# Fitting a minibinder to a mixed polar and nonpolar site

A site that mixes oily side chains with charges and exposed backbone poses a chemical problem: a binder must cover the nonpolar surface without leaving buried polar groups short of partners. The target here, a 2Fe-2S ferredoxin-type domain-containing protein from Gammaproteobacteria, presents such a mixture across its helices and loops.

Target sequence: MANRKLQMTLNGQAVGPVEVAEDLPMIDYLHEYQNLTGSRLGCGQGICHACVVIVDNPDGTSEEVRTCITGAHYFDGKKVRTIEGHAQRDENGDIRELNPIQQKFVDQFAFQCSYCAPGFVNAATVLVEKAQRQPIKRSELEQAIEDSLGHHICRCTGYVRYYSATRDVLDELGLVKEA

Starting minibinder, 72 residues: HRFREYFKRRDPKALREYFEEFQKNPEEFDALFGPGNREEFKKKLKSLSDEEFFKMIQGFFALNYGDYPDFQ

Predicted starting complex, target first:
Amino acid sequence: MANRKLQMTLNGQAVGPVEVAEDLPMIDYLHEYQNLTGSRLGCGQGICHACVVIVDNPDGTSEEVRTCITGAHYFDGKKVRTIEGHAQRDENGDIRELNPIQQKFVDQFAFQCSYCAPGFVNAATVLVEKAQRQPIKRSELEQAIEDSLGHHICRCTGYVRYYSATRDVLDELGLVKEA
Amino acid sequence: HRFREYFKRRDPKALREYFEEFQKNPEEFDALFGPGNREEFKKKLKSLSDEEFFKMIQGFFALNYGDYPDFQ
């Protein structure tokens, strides 16, 4: 089994290089090498999306990647955000500000099961950031939210609140155009 | 933080009692939960059941720290 150097920008911080197995799943890298436990191992088969992280592309777009079925070396040289990186923190790690989705989920008590919440926050964050580049037509809003959140599985019936909180953020930030 | 033991043993009442005391220190509270959240938190302490409060704290830590026991 071969090891290979792995490095990336993780939540804005350069990490590595470190030698890790070529077949190490990204979820195991996050948990075991970085002690970042917010990405959740749900099904382990890429179905539930609890494990997703955000990869930021050089062109300014972002995508979700399921870490349970994707090897850590796929992320070599990439910019990655996990749930732990959304809040703005000072040098001591103290929270200075939550991102709008996090704040809304807290304000509206959107989650019933905390296991699925990080995946929904990541999906909604990607949607909000996409809408900041191109506002969403009102007529397309519900489909856009469904396309973003609809693959995420919530076993505790909290997902309705995730949808409403996401809609409220998009509206409150002026990211929905009426025409 | 010491509250993690209450998560591990799933003791919602003990967790609420811990945070009832913890929120009395605004500086430590804001460091953990972010500035501007303490007043709403105090309202939730009064209005939520022990189980609802437990889930709220569990969810907040899921969203920001990742280091919490799974409720399942």

All structures and binding outcomes described here come from computation, not measurement.

At the start, the binder's fifth helix lies against target residues including I95, L98, V106 and F111, while its fourth helix and the loop after the fifth add hydrogen bonds. Each design is made from, and compared with, the best one so far, called the template.

## 1. N64V

N64V is expected to enhance affinity greatly. In the binder's fifth helix, N64 hydrogen-bonds to target Q102, rests against I95 and bonds to R89 through its backbone. Valine trades these contacts for packing against target L98, and binder G66 gains a backbone hydrogen bond to target R40. A compact nonpolar group may suit this spot because it is cheaper to strip of water than an amide. The edit enters the template.

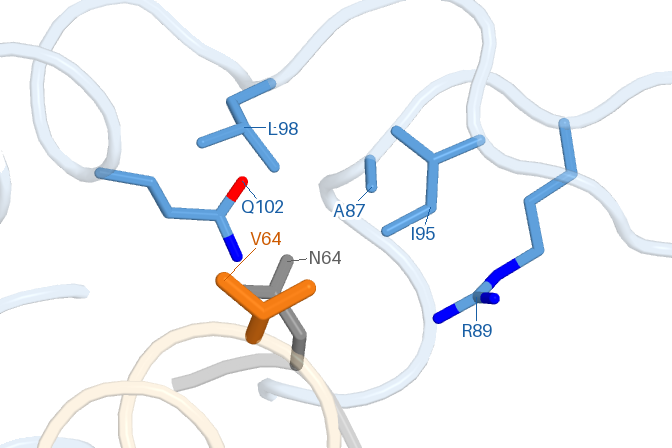
Binder edit N64V, with the old side chain gray, the new one orange, and target residues including R89, I95, L98 and Q102 blue. Each close-up shows one of several predicted models, with close polar atoms joined by dashes; a bond that most other predictions lack is treated as absent in the text.

## 2. K55E/Q58K

Together, K55E/Q58K are computed to be strongly unfavorable. Both positions lie in the fifth helix, where K55 only grazes target F111 and Q112, and Q58 grazes target S114. The variant has no reliable predicted placement on the target. Such light contacts do not explain the loss, and the effects of the two charge changes cannot be separated. Neither is kept.

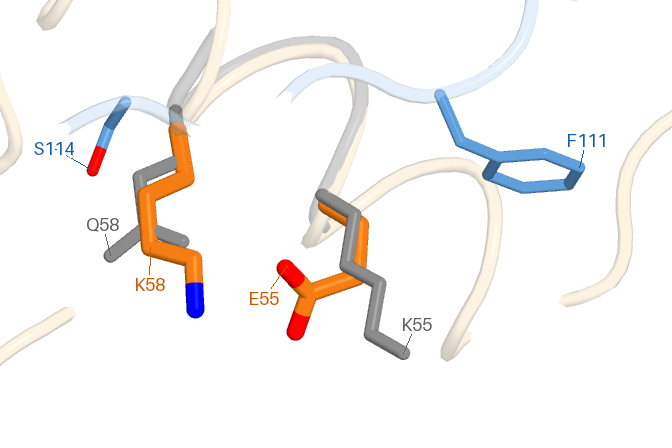
K55E/Q58K laid onto the template's pose, with target F111 and S114.

## 3. Y65E

A large reduction in affinity is expected from Y65E. Binder Y65, at the end of the fifth helix, lies against target R89 and I95; with glutamate, no dependable binding arrangement emerges. Although glutamate could in principle pair with arginine, it lacks the ring's broad face, which probably matters more here. Tyrosine stays.

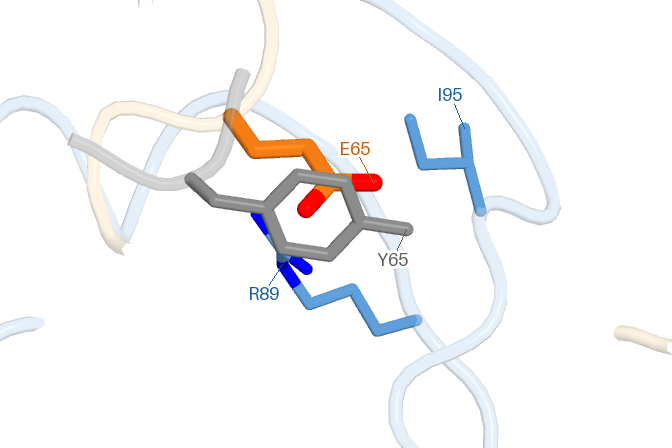
Y65E beside target R89 and I95.

## 4. M56F

M56F is computed to be favorable. In the template, this fifth-helix methionine merely brushes target A110, whereas phenylalanine settles against target V106, F109 and F111. Nearby, binder L48 gains contact with target F109, and binder F60 with target L98. A rigid aromatic ring plausibly covers this hydrophobic patch better than a slender, flexible chain. F56 joins V64 in the template.

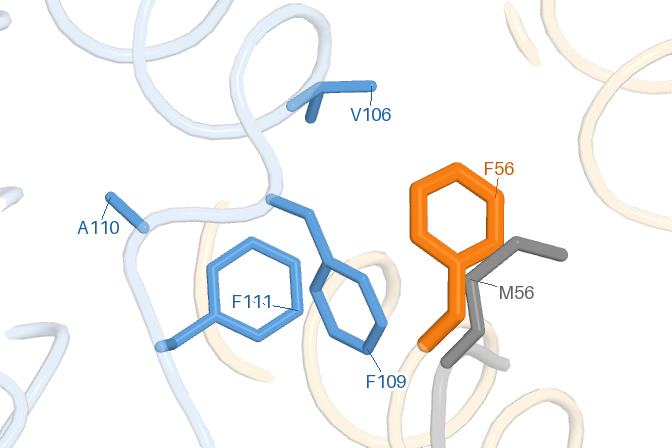
M56F with target V106, F109, A110 and F111.

## 5. F56M/Y65N

The pair F56M/Y65N is expected to reduce affinity sharply. It removes the ring that meets target V106, F109 and F111 along with the ring that meets R89 and I95, and the binder's placement becomes uncertain. Restoring methionine undoes the previous gain, but the size of the drop suggests that asparagine adds a cost of its own. The template is unchanged.

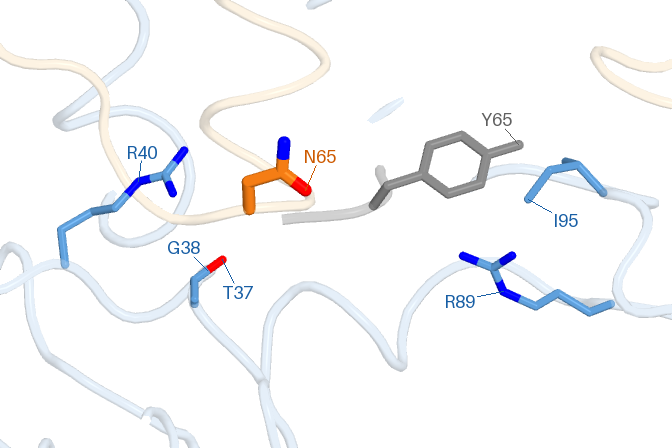
Y65N, with the variant laid onto the template's pose, near target T37, G38, R40, R89 and I95.

## 6. Y65G

Y65G is computed to be highly unfavorable. Glycine leaves no side chain to cover target R89 and I95, and the prediction settles on no trustworthy complex. Lost packing is a likely cause, and glycine's flexibility may also fray the end of the helix. The edit is discarded.

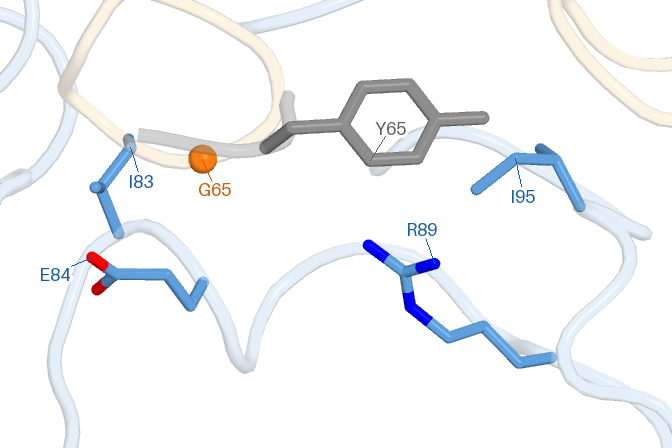
Y65G superimposed on the template's pose, with target I83, E84, R89 and I95.

## 7. L63F/Y65H

L63F/Y65H is expected to enhance affinity. Binder L63, in the fifth helix, contacts target F105, F111 and A117. Phenylalanine keeps these and the backbone hydrogen bond to target Q102, while extending its packing to I83, Q102, V106, P118 and V121. It appears to fill a largely hydrophobic pocket more completely.

At binder position 65, histidine preserves a ring against target I95 and hydrogen-bonds to R89, where tyrosine only packed. Binder K44 also gains a hydrogen bond to the backbone of target V106. This comparison alone cannot divide the credit, and both edits pass into the template.

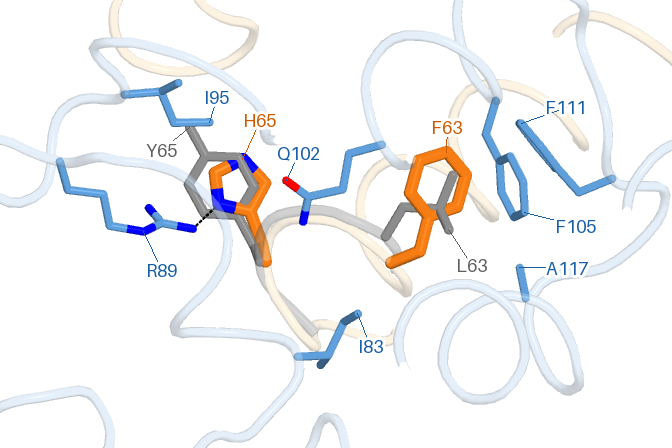
L63F/Y65H among target I83, R89, I95, Q102, F105, F111 and A117.

## 8. F63L

The reversal F63L is computed to be unfavorable. Leucine still reaches target Q102, F111 and A117 but gives up I83, F105, V106, P118 and V121. Because binder H65 remains in place, this design isolates position 63 and supports the inference that the larger ring contributes by filling the pocket. F63 is retained.

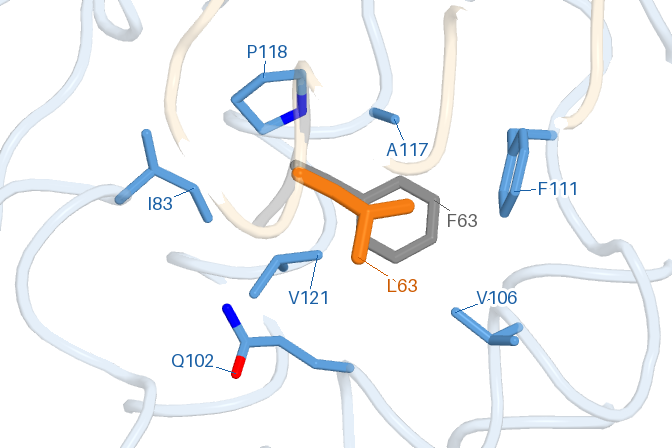
F63L with target I83, Q102, V106, F111, A117, P118 and V121.

## 9. D67G

D67G is expected to reduce affinity substantially. In the loop after the fifth helix, aspartate and glycine alike make only glancing contact with target T37, so the local contacts offer no explanation. Farther away, binder K44 loses its bond to the backbone of target D107, and binder F63 loses target P118. Glycine may loosen the loop and shift the wider fit. The template keeps D67.

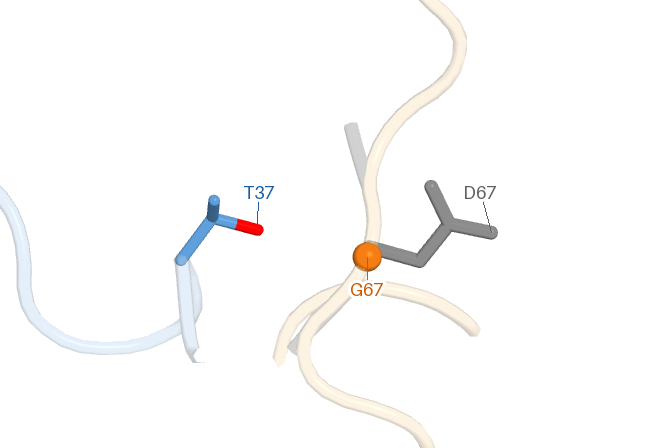
D67G next to target T37.

## 10. A62L

For A62L, the computed effect is unfavorable. The small fifth-helix alanine touches target S114, and leucine additionally reaches R40, Y115 and P118. However, binder Y68 loses its packing on target G38 and S114 and its hydrogen bond to the G38 backbone. Leucine seems to crowd out a useful neighbor, showing how one residue's new contacts can come at another's expense. Alanine remains.

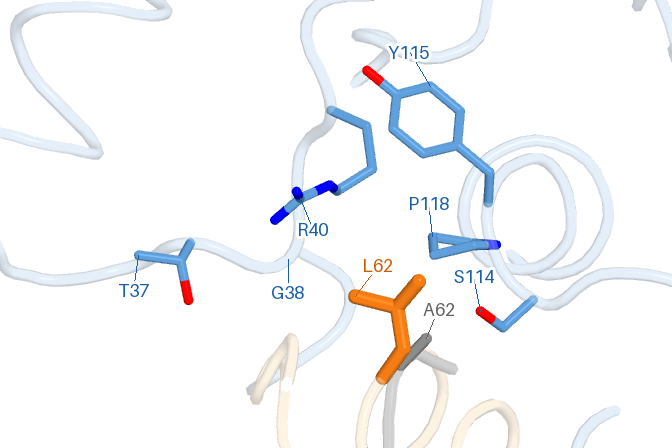
A62L amid target T37, G38, R40, S114, Y115 and P118.

## 11. H65G/P69R

H65G/P69R is computed to be very unfavorable. Binder H65 bonds to target R89 and covers I95, whereas glycine only skims target G38, I83 and E84. In the binder's following loop, P69 has no consistent partner, and arginine there gains a hydrogen bond to target N35. That bond apparently cannot offset the missing ring, although this design does not separate the edits. Both are dropped.

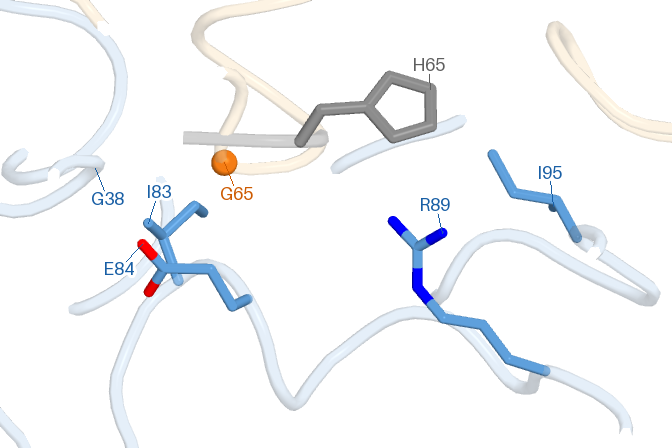
H65G with target G38, I83, E84, R89 and I95.

## 12. K44L/Q58N

K44L/Q58N is expected to reduce affinity markedly. From the fourth helix, binder K44 hydrogen-bonds to the backbone of target V106 and D107. Leucine's side chain cannot do so and instead leans on target F109. At binder position 58, packing against target S114 gives way to a hydrogen bond, while binder F63 loses target I83 and P118. The missing lysine bonds are a plausible cause, but either edit could contribute. Neither carries forward.

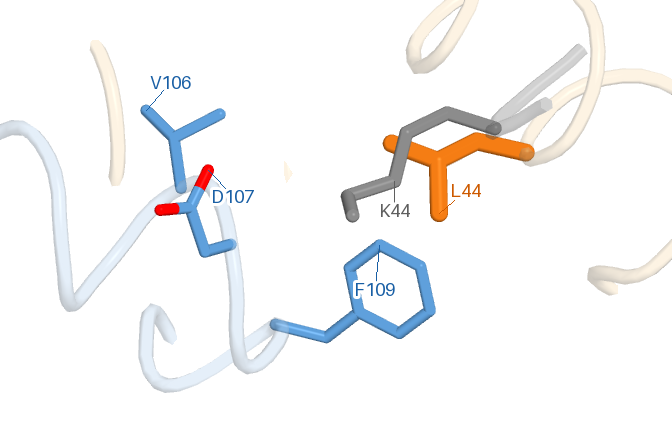
K44L near target V106, D107 and F109.

## 13. H65G

On its own, H65G is computed to be strongly unfavorable. Without the side chain that engages target R89 and I95, the binder cannot be placed with confidence. Glycine is therefore enough to cause a large predicted loss without P69R, just as it is when it replaces tyrosine. Histidine stays in the template.

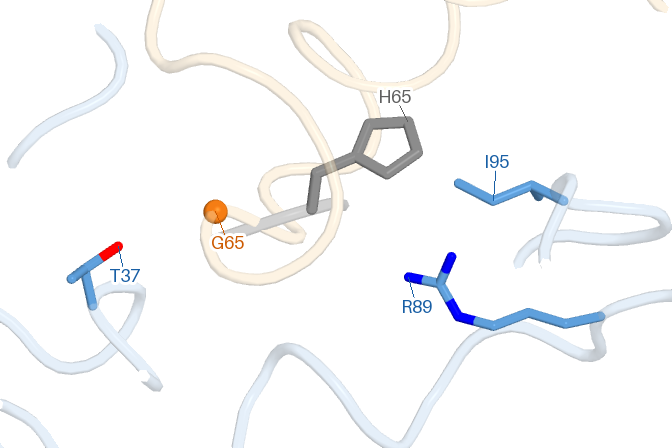
H65G alongside target T37, R89 and I95.

## 14. K44R

Reduced affinity is expected for K44R. Arginine preserves the positive charge and the bonds to the backbone of target V106 and D107, and it adds contact with F109. Meanwhile, binder F56 loses its contact with target V106. The bulkier group may disturb the neighboring aromatic packing, suggesting that size matters here as well as hydrogen bonding. Lysine is kept.

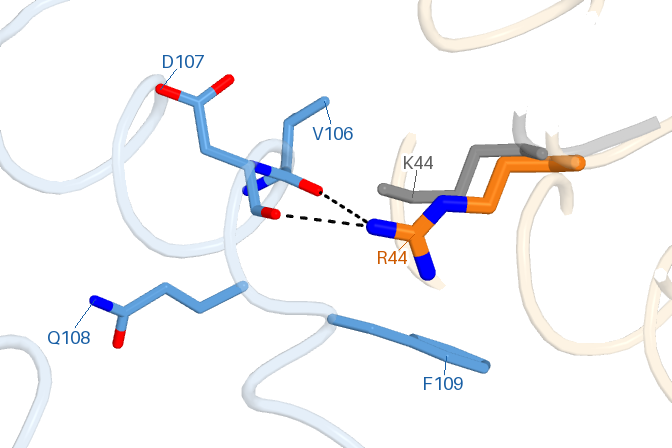
K44R with target V106, D107, Q108 and F109.

## 15. L48F/V64A

The combination L48F/V64A is computed to be highly unfavorable. Binder L48, in the loop before the fifth helix, rests on target F109. Phenylalanine meets target A110 instead, and binder F56 also loses F109. Alanine at binder position 64 keeps the backbone bond to target R89 but no longer reaches L98 or Q102. Packing suffers in both places, so neither edit can be singled out. The template stands.

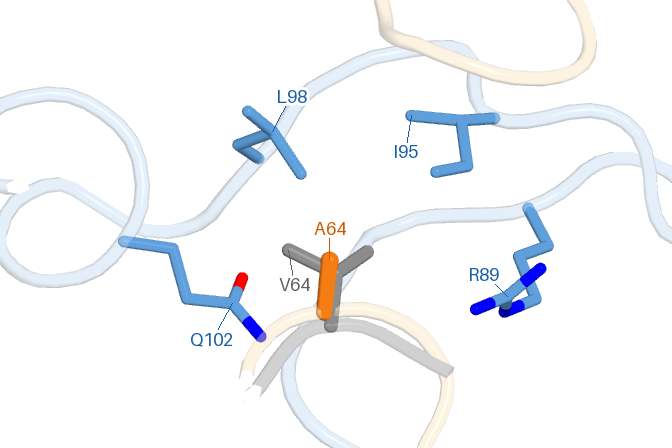
V64A beside target R89, I95, L98 and Q102.

## 16. K55A

K55A is expected to reduce affinity greatly. Lysine lightly touches target F109, F111 and Q112, and alanine still brushes F111 and Q112, so the contacts do not account for the result. Longer-range electrostatics or an effect on the binder's own fold might, and either would be consistent with design 2. K55 is retained.

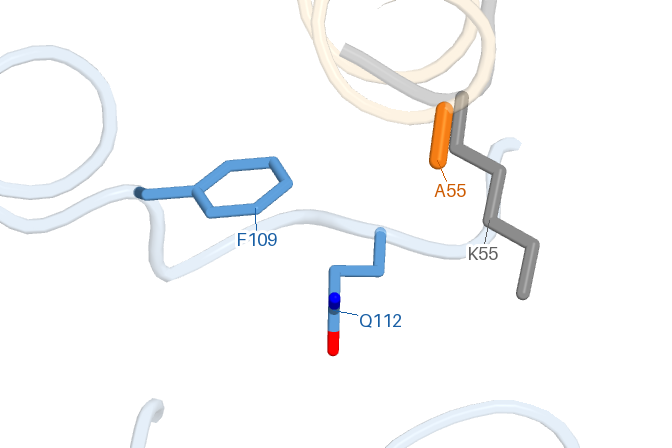
K55A near target F109 and Q112.

## 17. N37T

The computed effect of N37T is very unfavorable. Binder N37, in the fourth helix, hydrogen-bonds to target Q103, while threonine only skirts Q103 and L98. Binder V64 also loses its packing on target Q102, and binder Y68 its hold on target G38. The shorter, branched threonine probably cannot place its hydroxyl where the amide reaches. The edit is not adopted.

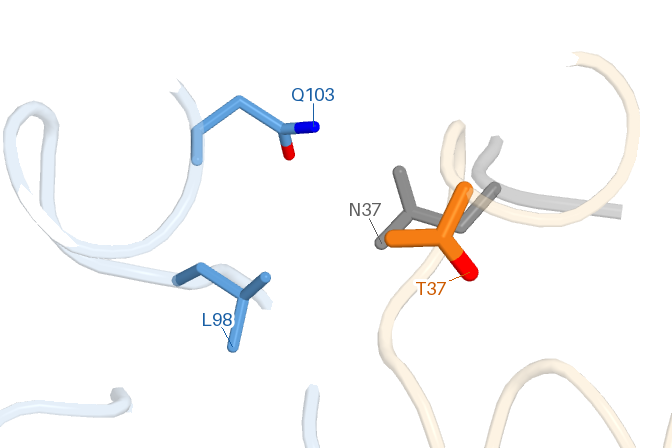
N37T with target L98 and Q103.

## The resulting binder

Design 7 is the best overall. It carries M56F/L63F/N64V/Y65H, has a confidently modelled interface, and is expected to have much higher affinity than the starting binder.

Final sequence: HRFREYFKRRDPKALREYFEEFQKNPEEFDALFGPGNREEFKKKLKSLSDEEFFKFIQGFFAFVHGDYPDFQ

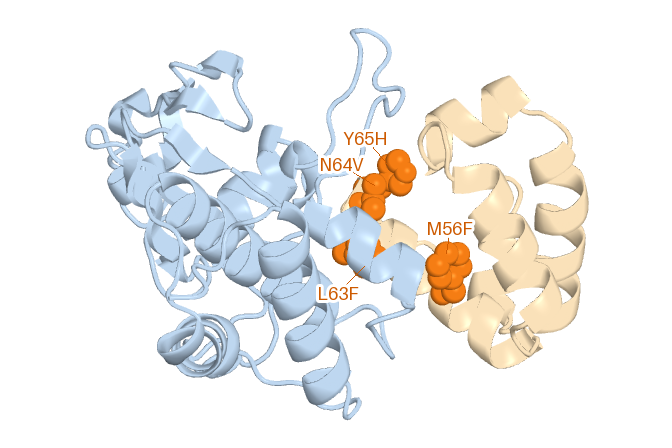
The whole final complex, with the target pale blue, the binder pale orange, and side chains that differ from the start as orange spheres.

## What this target wants

The predictions favor a fifth helix with close-fitting nonpolar side chains: phenylalanine at binder position 56 against target V106, F109 and F111; phenylalanine at 63 in the pocket that includes target I83, F105, P118 and V121; and valine at 64 against target L98. At binder position 65 they favor a ring, histidine or tyrosine, beside target R89 and I95, though no direct comparison separates the two.

Around this core, they favor polar groups of suitable reach, with binder N37 meeting target Q103 and binder K44 meeting the backbone of target V106 and D107. Binder position 62 fares better small, apparently leaving room for Y68. Binder K55 and D67 are worth keeping despite their faint contacts.

The predictions argue against glycine or glutamate at binder position 65, glycine at 67, alanine at 55, threonine at 37, and the extra bulk of leucine at 62 or arginine at 44. On this surface, added bulk is favored where it appears to fill nonpolar space without displacing a neighbor.